The target is a prefoldin subunit from Digenea.

Target sequence: MDAIYKRLNSEVEKVQNIQRELQKCLQAHRQLSAQLSENQNVAEDFTHLNQTNTIYKIVGPVLLKQDLEEAKETVKKRIAYITSELKRLDERIKDMEKQQDGCREQITKLQQRLQQEHTKAALKT

Starting binder: GEEFTPLELKIIRALRRKYAAPGFFSEESLRRRLRRVAKEEGGQNAEALLEKMIRNGDPAEFQ

Structure prediction before any mutation:
């Protein structure tokens, strides 16, 4: 009886901890997805430019002239990085959901054992 | 360089919030984005603000 309650509380705590981490990963995924979209838009804009076009970078409240080929390379690297990070987040989210499902199955089994013990005790009286 | 008005700074902050992470734009692309942000923030004359941002970023304009 006491061991079942202790194990049940442990599994519930695990589910709650995993849920908190899941929410952090989902928020990070949302932010990175928005950044990916904006970088892809910039990369698309670049496909319409040649060396006669002036490129600017926003630095504080001002605009600084930039080299087109350096800007293209920078955006390309950012897209690759963000894409890699989104893939890692997708895998981590999948793993955490699997772990959470395992914990929920254990909680169901422990709750069933508790109900059986309560029913058995009630029938003794 | 020239000082920015409070409204101009509001528009610039909104522009940076939306687009600073990619951070590289052609002049025409910036003009389009700045018009949209300025309209959303209640401003006008995005062209003048763009020119001011370019002037203030030019090393030759700094004494």
């Amino acid at each position: 009886m006491d061991a079942i309650y202790k194990r049940l509380n442990s599994e519930v705590e695990k589910v709650q901890n995993i849920q908190r981490e899941l929410q952090k990963c989902l928020q990070a995924h949302r932010q990175l997805s928005a950044q990916l979209s904006e970088n892809q838009n910039v990369a698309e804009d670049f496909t319409h430019l040649n060396q006669t076009n002036t490129i600017y970078k926003i630095v504080g409240p001002v605009l600084l002239k930039q080299d087109l080929e350096e800007a293209k390379e920078t955006v390309k690297k950012r897209i690759a990085y963000i894409t890699s990070e989104l893939k890692r987040l997708d895998e981590r989210i999948k793993d955490m959901e699997k772990q959470q499902d395992g914990c929920r199955e254990q909680i169901t089994k422990l709750q069933q054992r508790l109900q059986q013990e309560h029913t058995k005790a009630a029938l003794k009286t | 360089g020239e000082e920015f008005t409070p409204l101009e700074l509001k528009i610039i902050r909104a522009l940076r919030r939306k687009y600073a992470a990619p951070g590289f734009f052609s002049e025409e692309s910036l003009r389009r984005r700045l018009r949209r942000v300025a309209k959303e923030e209640g401003g006008q004359n995005a062209e003048a603000l763009l020119e001011k941002m370019i002037r203030n970023g030019d090393p030759a304009e700094f004494q």

Every structure and outcome here is a computed prediction, and none has been measured.

The first step makes two mutations in the starting binder, our initial template: F25->M in the strand and S29->R in helix 2. F25 rests against target V42 and I58, and S29 hydrogen-bonds to target D45. The variant shows essentially unchanged predicted binding, so the template stays. M25 keeps a backbone bond to target Y56 but loses the ring's packing, while R29 meets target N41 and forms a salt bridge with D45. Loss and gain may cancel.

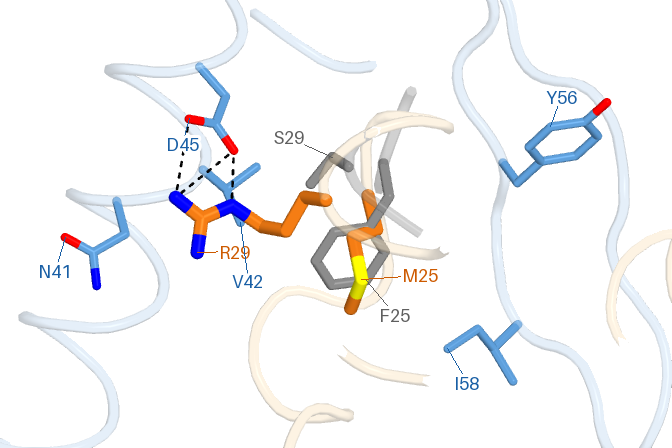
F25->M and S29->R near target V42, D45 and I58, with old side chains gray, new ones orange and target residues blue. The close-ups each come from a single predicted structure, whose polar contacts are dashed; some don't hold up in repeat predictions, and the text doesn't count them.

Next come two loop mutations, T5->S and A21->P. T5 has no lasting target contact, and the backbone of A21 bonds to target R78. In this variant, the binder's modelled hold is stronger, and both mutations enter the template. P21 lies against target Q35 and R78, while S5 still makes no lasting contact. Proline may stiffen the loop in a useful shape, though this step cannot separate the two effects.

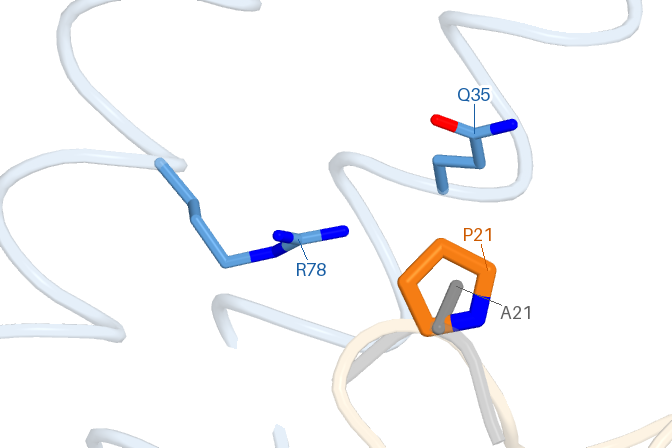
A21->P beside target Q35 and R78.

Step three pairs R16->I in helix 1 with L50->P in helix 3. R16 lies across target I58 and G60, and L50 grazes target L63. With these mutations, the binder is predicted to grip far worse, and both are dropped. No reliable bound arrangement emerges, so new contacts cannot be read. Proline may break helix 3, and losing the long arginine could also matter.

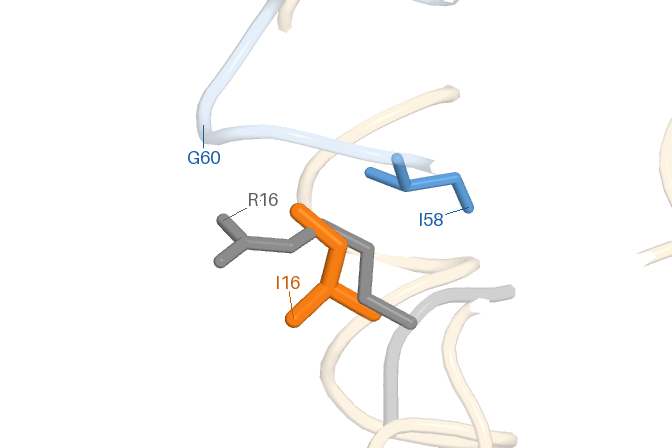
R16->I with target I58 and G60.

P21->K replaces the loop proline that touches target Q35 and R78. As a result, predicted affinity is lost, and P21 stays. Lysine only brushes R78, and the return of a backbone bond between binder P22 and that arginine does not compensate. This suggests that proline's packing or rigidity is useful here.

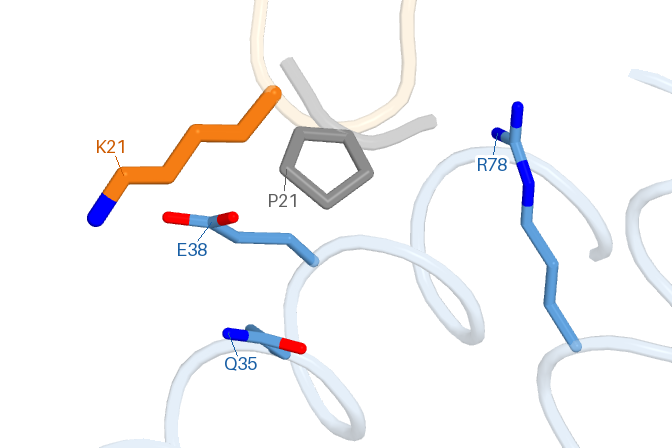
P21->K near target Q35, E38 and R78.

In the same loop, Y19->D removes a ring that leans on target E38. Modelled binding after this mutation is reduced, so the template keeps Y19. D19 finds no stable partner, probably because it is short and its negative charge is unwelcome near the glutamate.

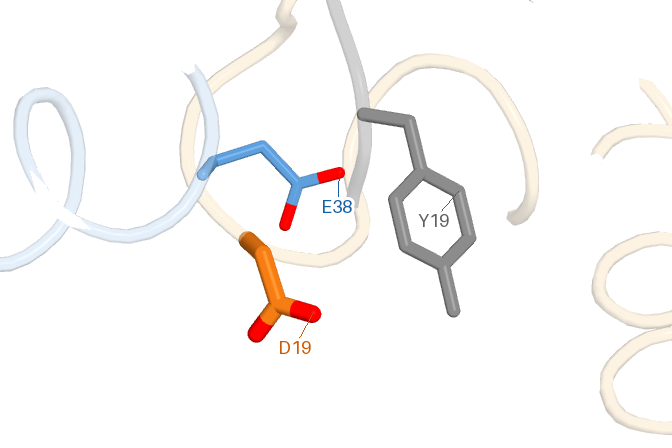
Y19->D near target E38, with the old binder laid onto the new pose.

F24->I changes a strand residue that contacts target F46, K57, Q66, A71, T74 and V75. The prediction is favorable, and I24 joins the template. It retains only F46, K57 and T74, but binder F25 now reaches target V42 and binder L15 reaches target I58. Beta-branched residues suit strands, and the smaller side chain may let its neighbors settle better. Touching more residues need not mean a better fit.

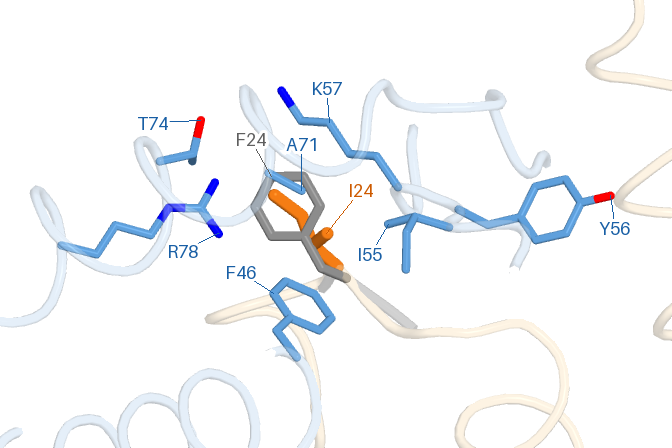
F24->I among target F46, K57, A71 and T74.

Step seven combines I24->M with E27->N in helix 2. I24 sits against target F46, K57 and T74, while E27 touches target Y56 and shares a backbone bond with target T54. The variant shows poorer predicted binding and is set aside. N27 preserves its contacts, whereas M24 trades F46 for target A71. Flexible methionine may fit this spot less well, although removing the charge of E27 could contribute.

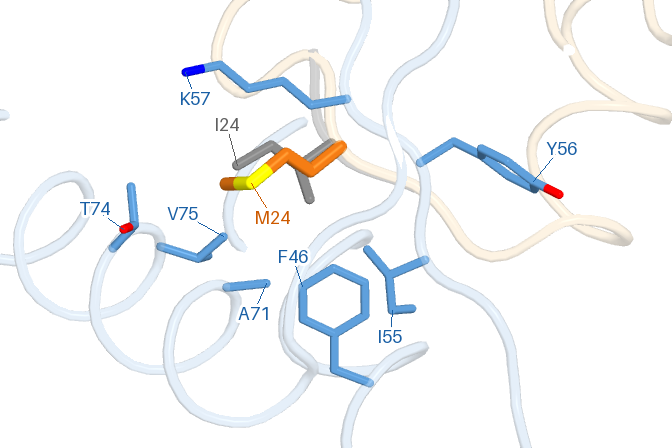
I24->M among target F46, K57, A71 and T74.

G23->R adds a side chain just before the strand, where glycine bonds backbone to backbone with target I58. In this variant, the binder's computed hold is stronger, and R23 is carried forward. It keeps that bond and also packs against I58, presumably through its hydrocarbon stem. The loop's contacts shift as well: binder A20 meets target Q35, and the backbones of binder A20 and P21 bond to target E38 and N39, replacing some earlier packing. Either change could account for the gain.

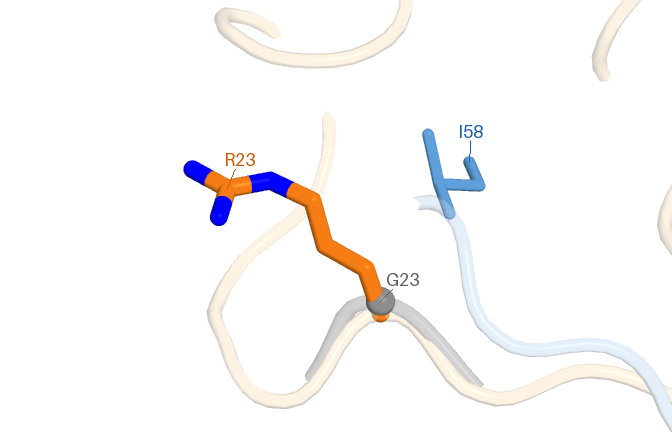
G23->R beside target I58.

F4->Y adds a hydroxyl to a loop ring resting on target P61. With it, the binder is expected to grip about the same, so F4 stays. Y4 keeps the packing and hydrogen-bonds to the backbone of P61, a bond that may only repay the cost of displacing water.

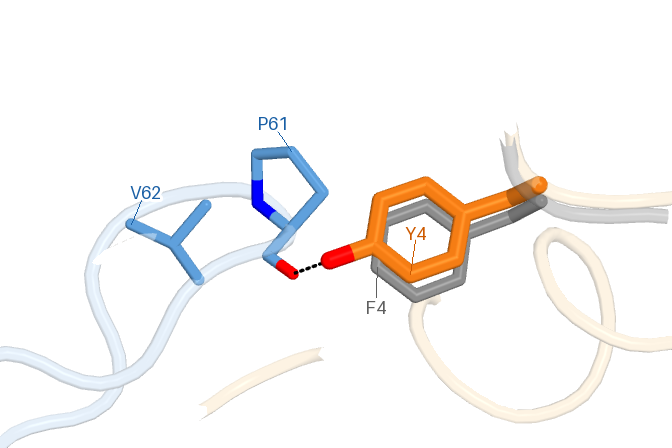
F4->Y beside target P61 and V62.

F25->Y makes the same substitution in the strand, where the ring contacts target V42 and I58. Predicted affinity is neither gained nor lost, and the template stands. Y25 preserves those contacts and adds a hydrogen bond to target E38. Again, a polar group probably just exchanges water for a comparable partner.

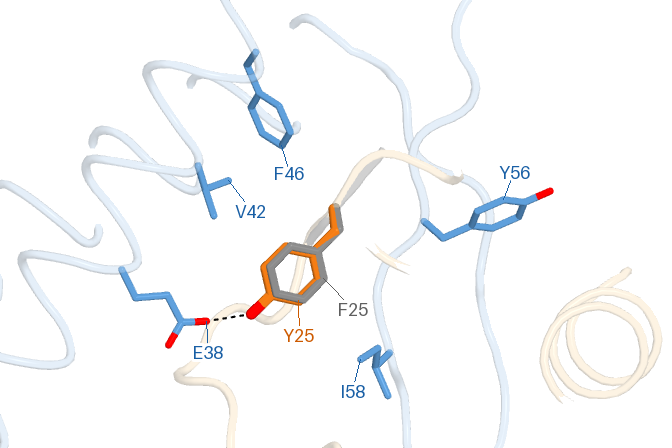
F25->Y near target E38, V42 and I58.

In helix 2, L30->F enlarges a side chain touching target I58 and L63. Computed binding afterward is about the same, and L30 remains. F30 additionally reaches target Y56, but binder F25 loses touch with I58, so the extra bulk may merely redistribute packing.

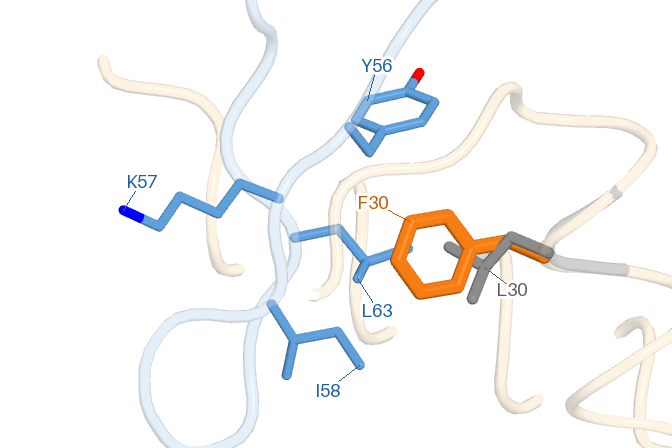
L30->F among target Y56, I58 and L63.

Step twelve joins F25->L with I54->F in helix 3. F25 covers target V42 and I58, and binder I54 meets target Y56 and L63. The pair is predicted to be strongly unfavorable and is discarded. L25 keeps only its backbone bond, while F54 retains the old partners. Methionine at position 25 lost the same packing without an overall penalty, so either R29 compensated then or the bulkier F54 does harm now. The contacts do not settle it.

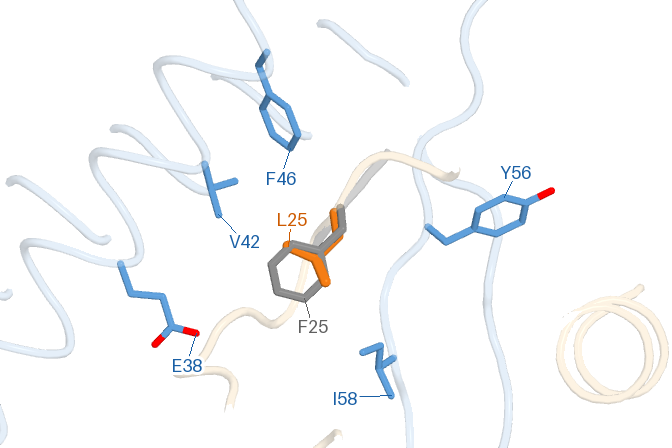
F25->L near target V42, Y56 and I58.

P22->L replaces a loop proline nestled against target T74 and R78. The variant shows far poorer modelled binding, so P22 is retained. Leucine reaches target N39, V42 and R78, but binder A20 and P21 lose their backbone bonds to the target, and A20 leaves target Q35. Proline probably holds its neighbors in position.

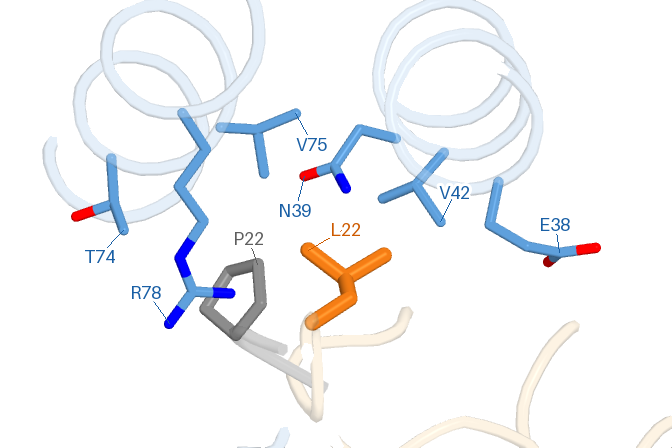
P22->L among target N39, V42, T74 and R78.

The next mutations are Y19->L and S29->V. Y19 touches target E38, and S29 has no persistent contact in this template. The binder's predicted hold is essentially unchanged, and neither is adopted. L19 lies against target I58, and V29 skims target D45. Position 19 appears to accept a nonpolar substitute more readily than an acidic one.

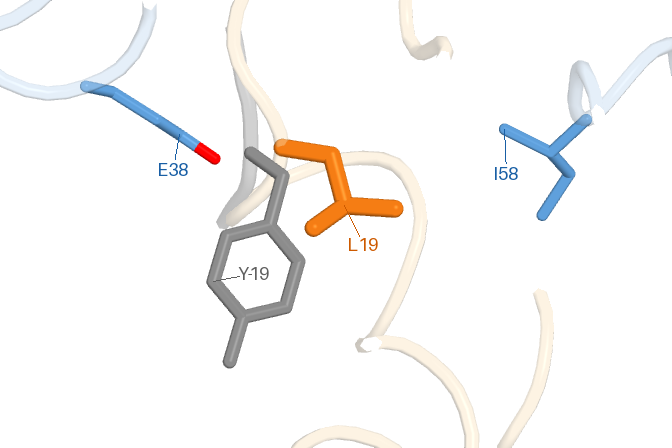
Y19->L with target E38 and I58.

Step fifteen makes L50->F and P59->A. L50 lightly touches target L63, while P59, in a loop, has no regular partner. With these, the binder grips about the same in the model, and the template is kept. F50 packs against target Y56 and L63, binder E61 meets target L64, and A59 remains unengaged. The contacts do not explain why the added packing brings no benefit.

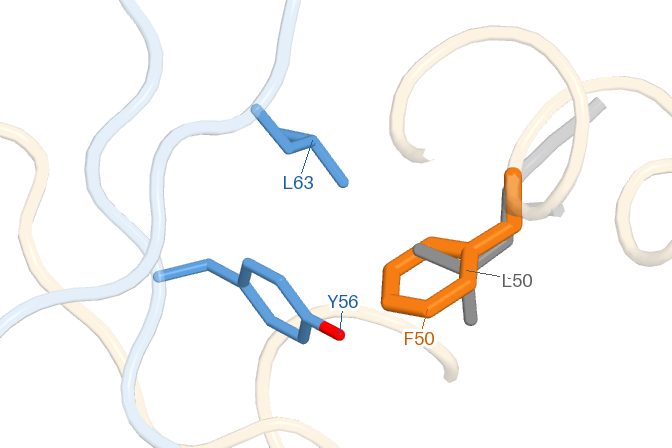
L50->F beside target Y56 and L63.

F4->L now accompanies F25->Y, altering the ring on target P61 and the ring on target V42 and I58. Computed affinity is neither gained nor lost, so neither mutation is taken up. Y25 again bonds to target E38, and L4 only grazes P61. Since Y25 alone was neutral, the ring at position 4 seems dispensable.

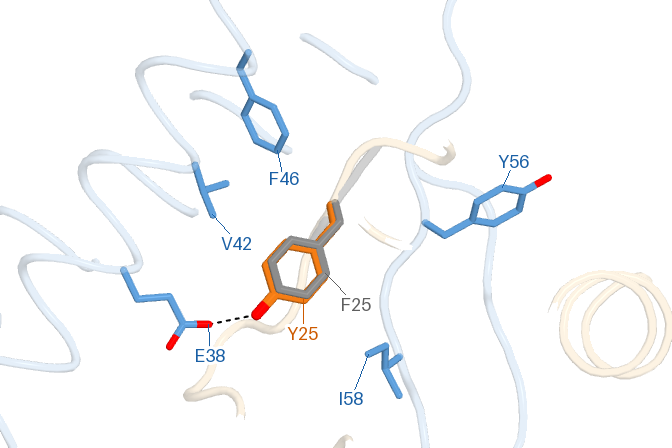
F25->Y with target E38, V42, Y56 and I58.

Step seventeen combines R23->S and L30->I. Both old side chains touch target I58, and L30 also meets target L63. Predicted binding afterward is sharply reduced, and the pair is rejected. S23 keeps only the backbone bond, I30 trades I58 for target Y56, and binder Y19 and A20 lose their contacts. Uncovering I58 and loosening the loop are plausible causes, but neither mutation is tested alone.

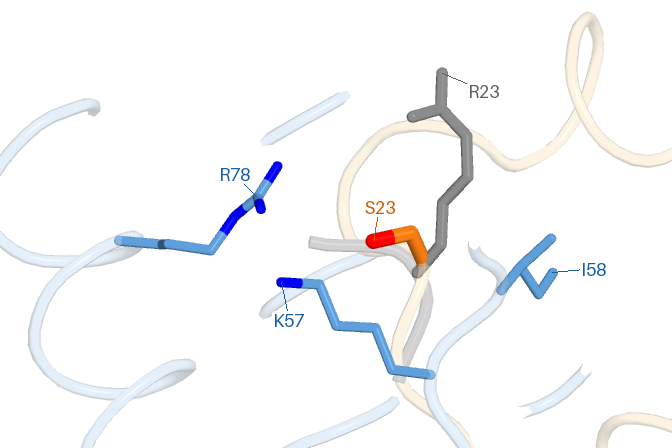
R23->S near target K57, I58 and R78.

The best design carries T5->S, A21->P, G23->R and F24->I, and is predicted to bind far better than the start, with a confidently modelled interface.

Its sequence: GEEFSPLELKIIRALRRKYAPPRIFSEESLRRRLRRVAKEEGGQNAEALLEKMIRNGDPAEFQ

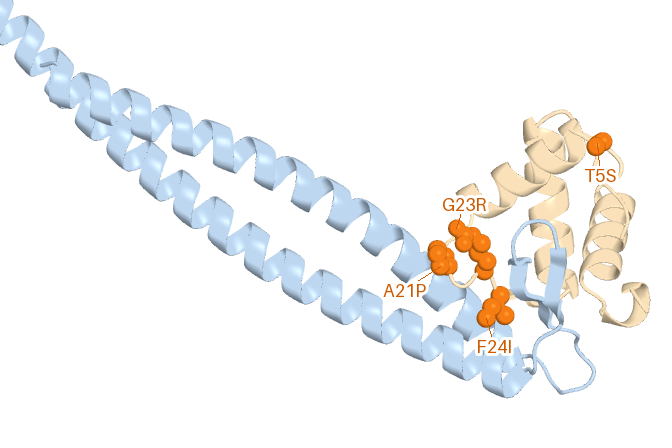
The whole final complex, with the target pale blue, the binder pale orange and side chains that differ from the start as orange spheres.

Against this target, the predictions favor a short strand and its flanks held by backbone bonds, from binder positions 23, 25 and 27 to target I58, Y56 and T54. Position 24 does best with compact, branched isoleucine against target F46, K57 and T74. Position 23 benefits from a long arginine over I58, and either phenylalanine or tyrosine at 25 covers target V42 and I58. Prolines at 21 and 22 appear to shape the loop for backbone bonding to target E38 and N39. Nonpolar side chains at binder 30, 53 and 54 cover the patch around target L63, while binder I12, L15 and R16 line the stretch from target I58 to P61.

The predictions disfavor aspartate at binder position 19 and the loss of either loop proline. Paired mutations also suggest caution over a proline in helix 3, a short side chain at 23, and shrinking 25 while enlarging 54. Extra hydroxyl bonds and larger rings around the edges offer no clear predicted gain.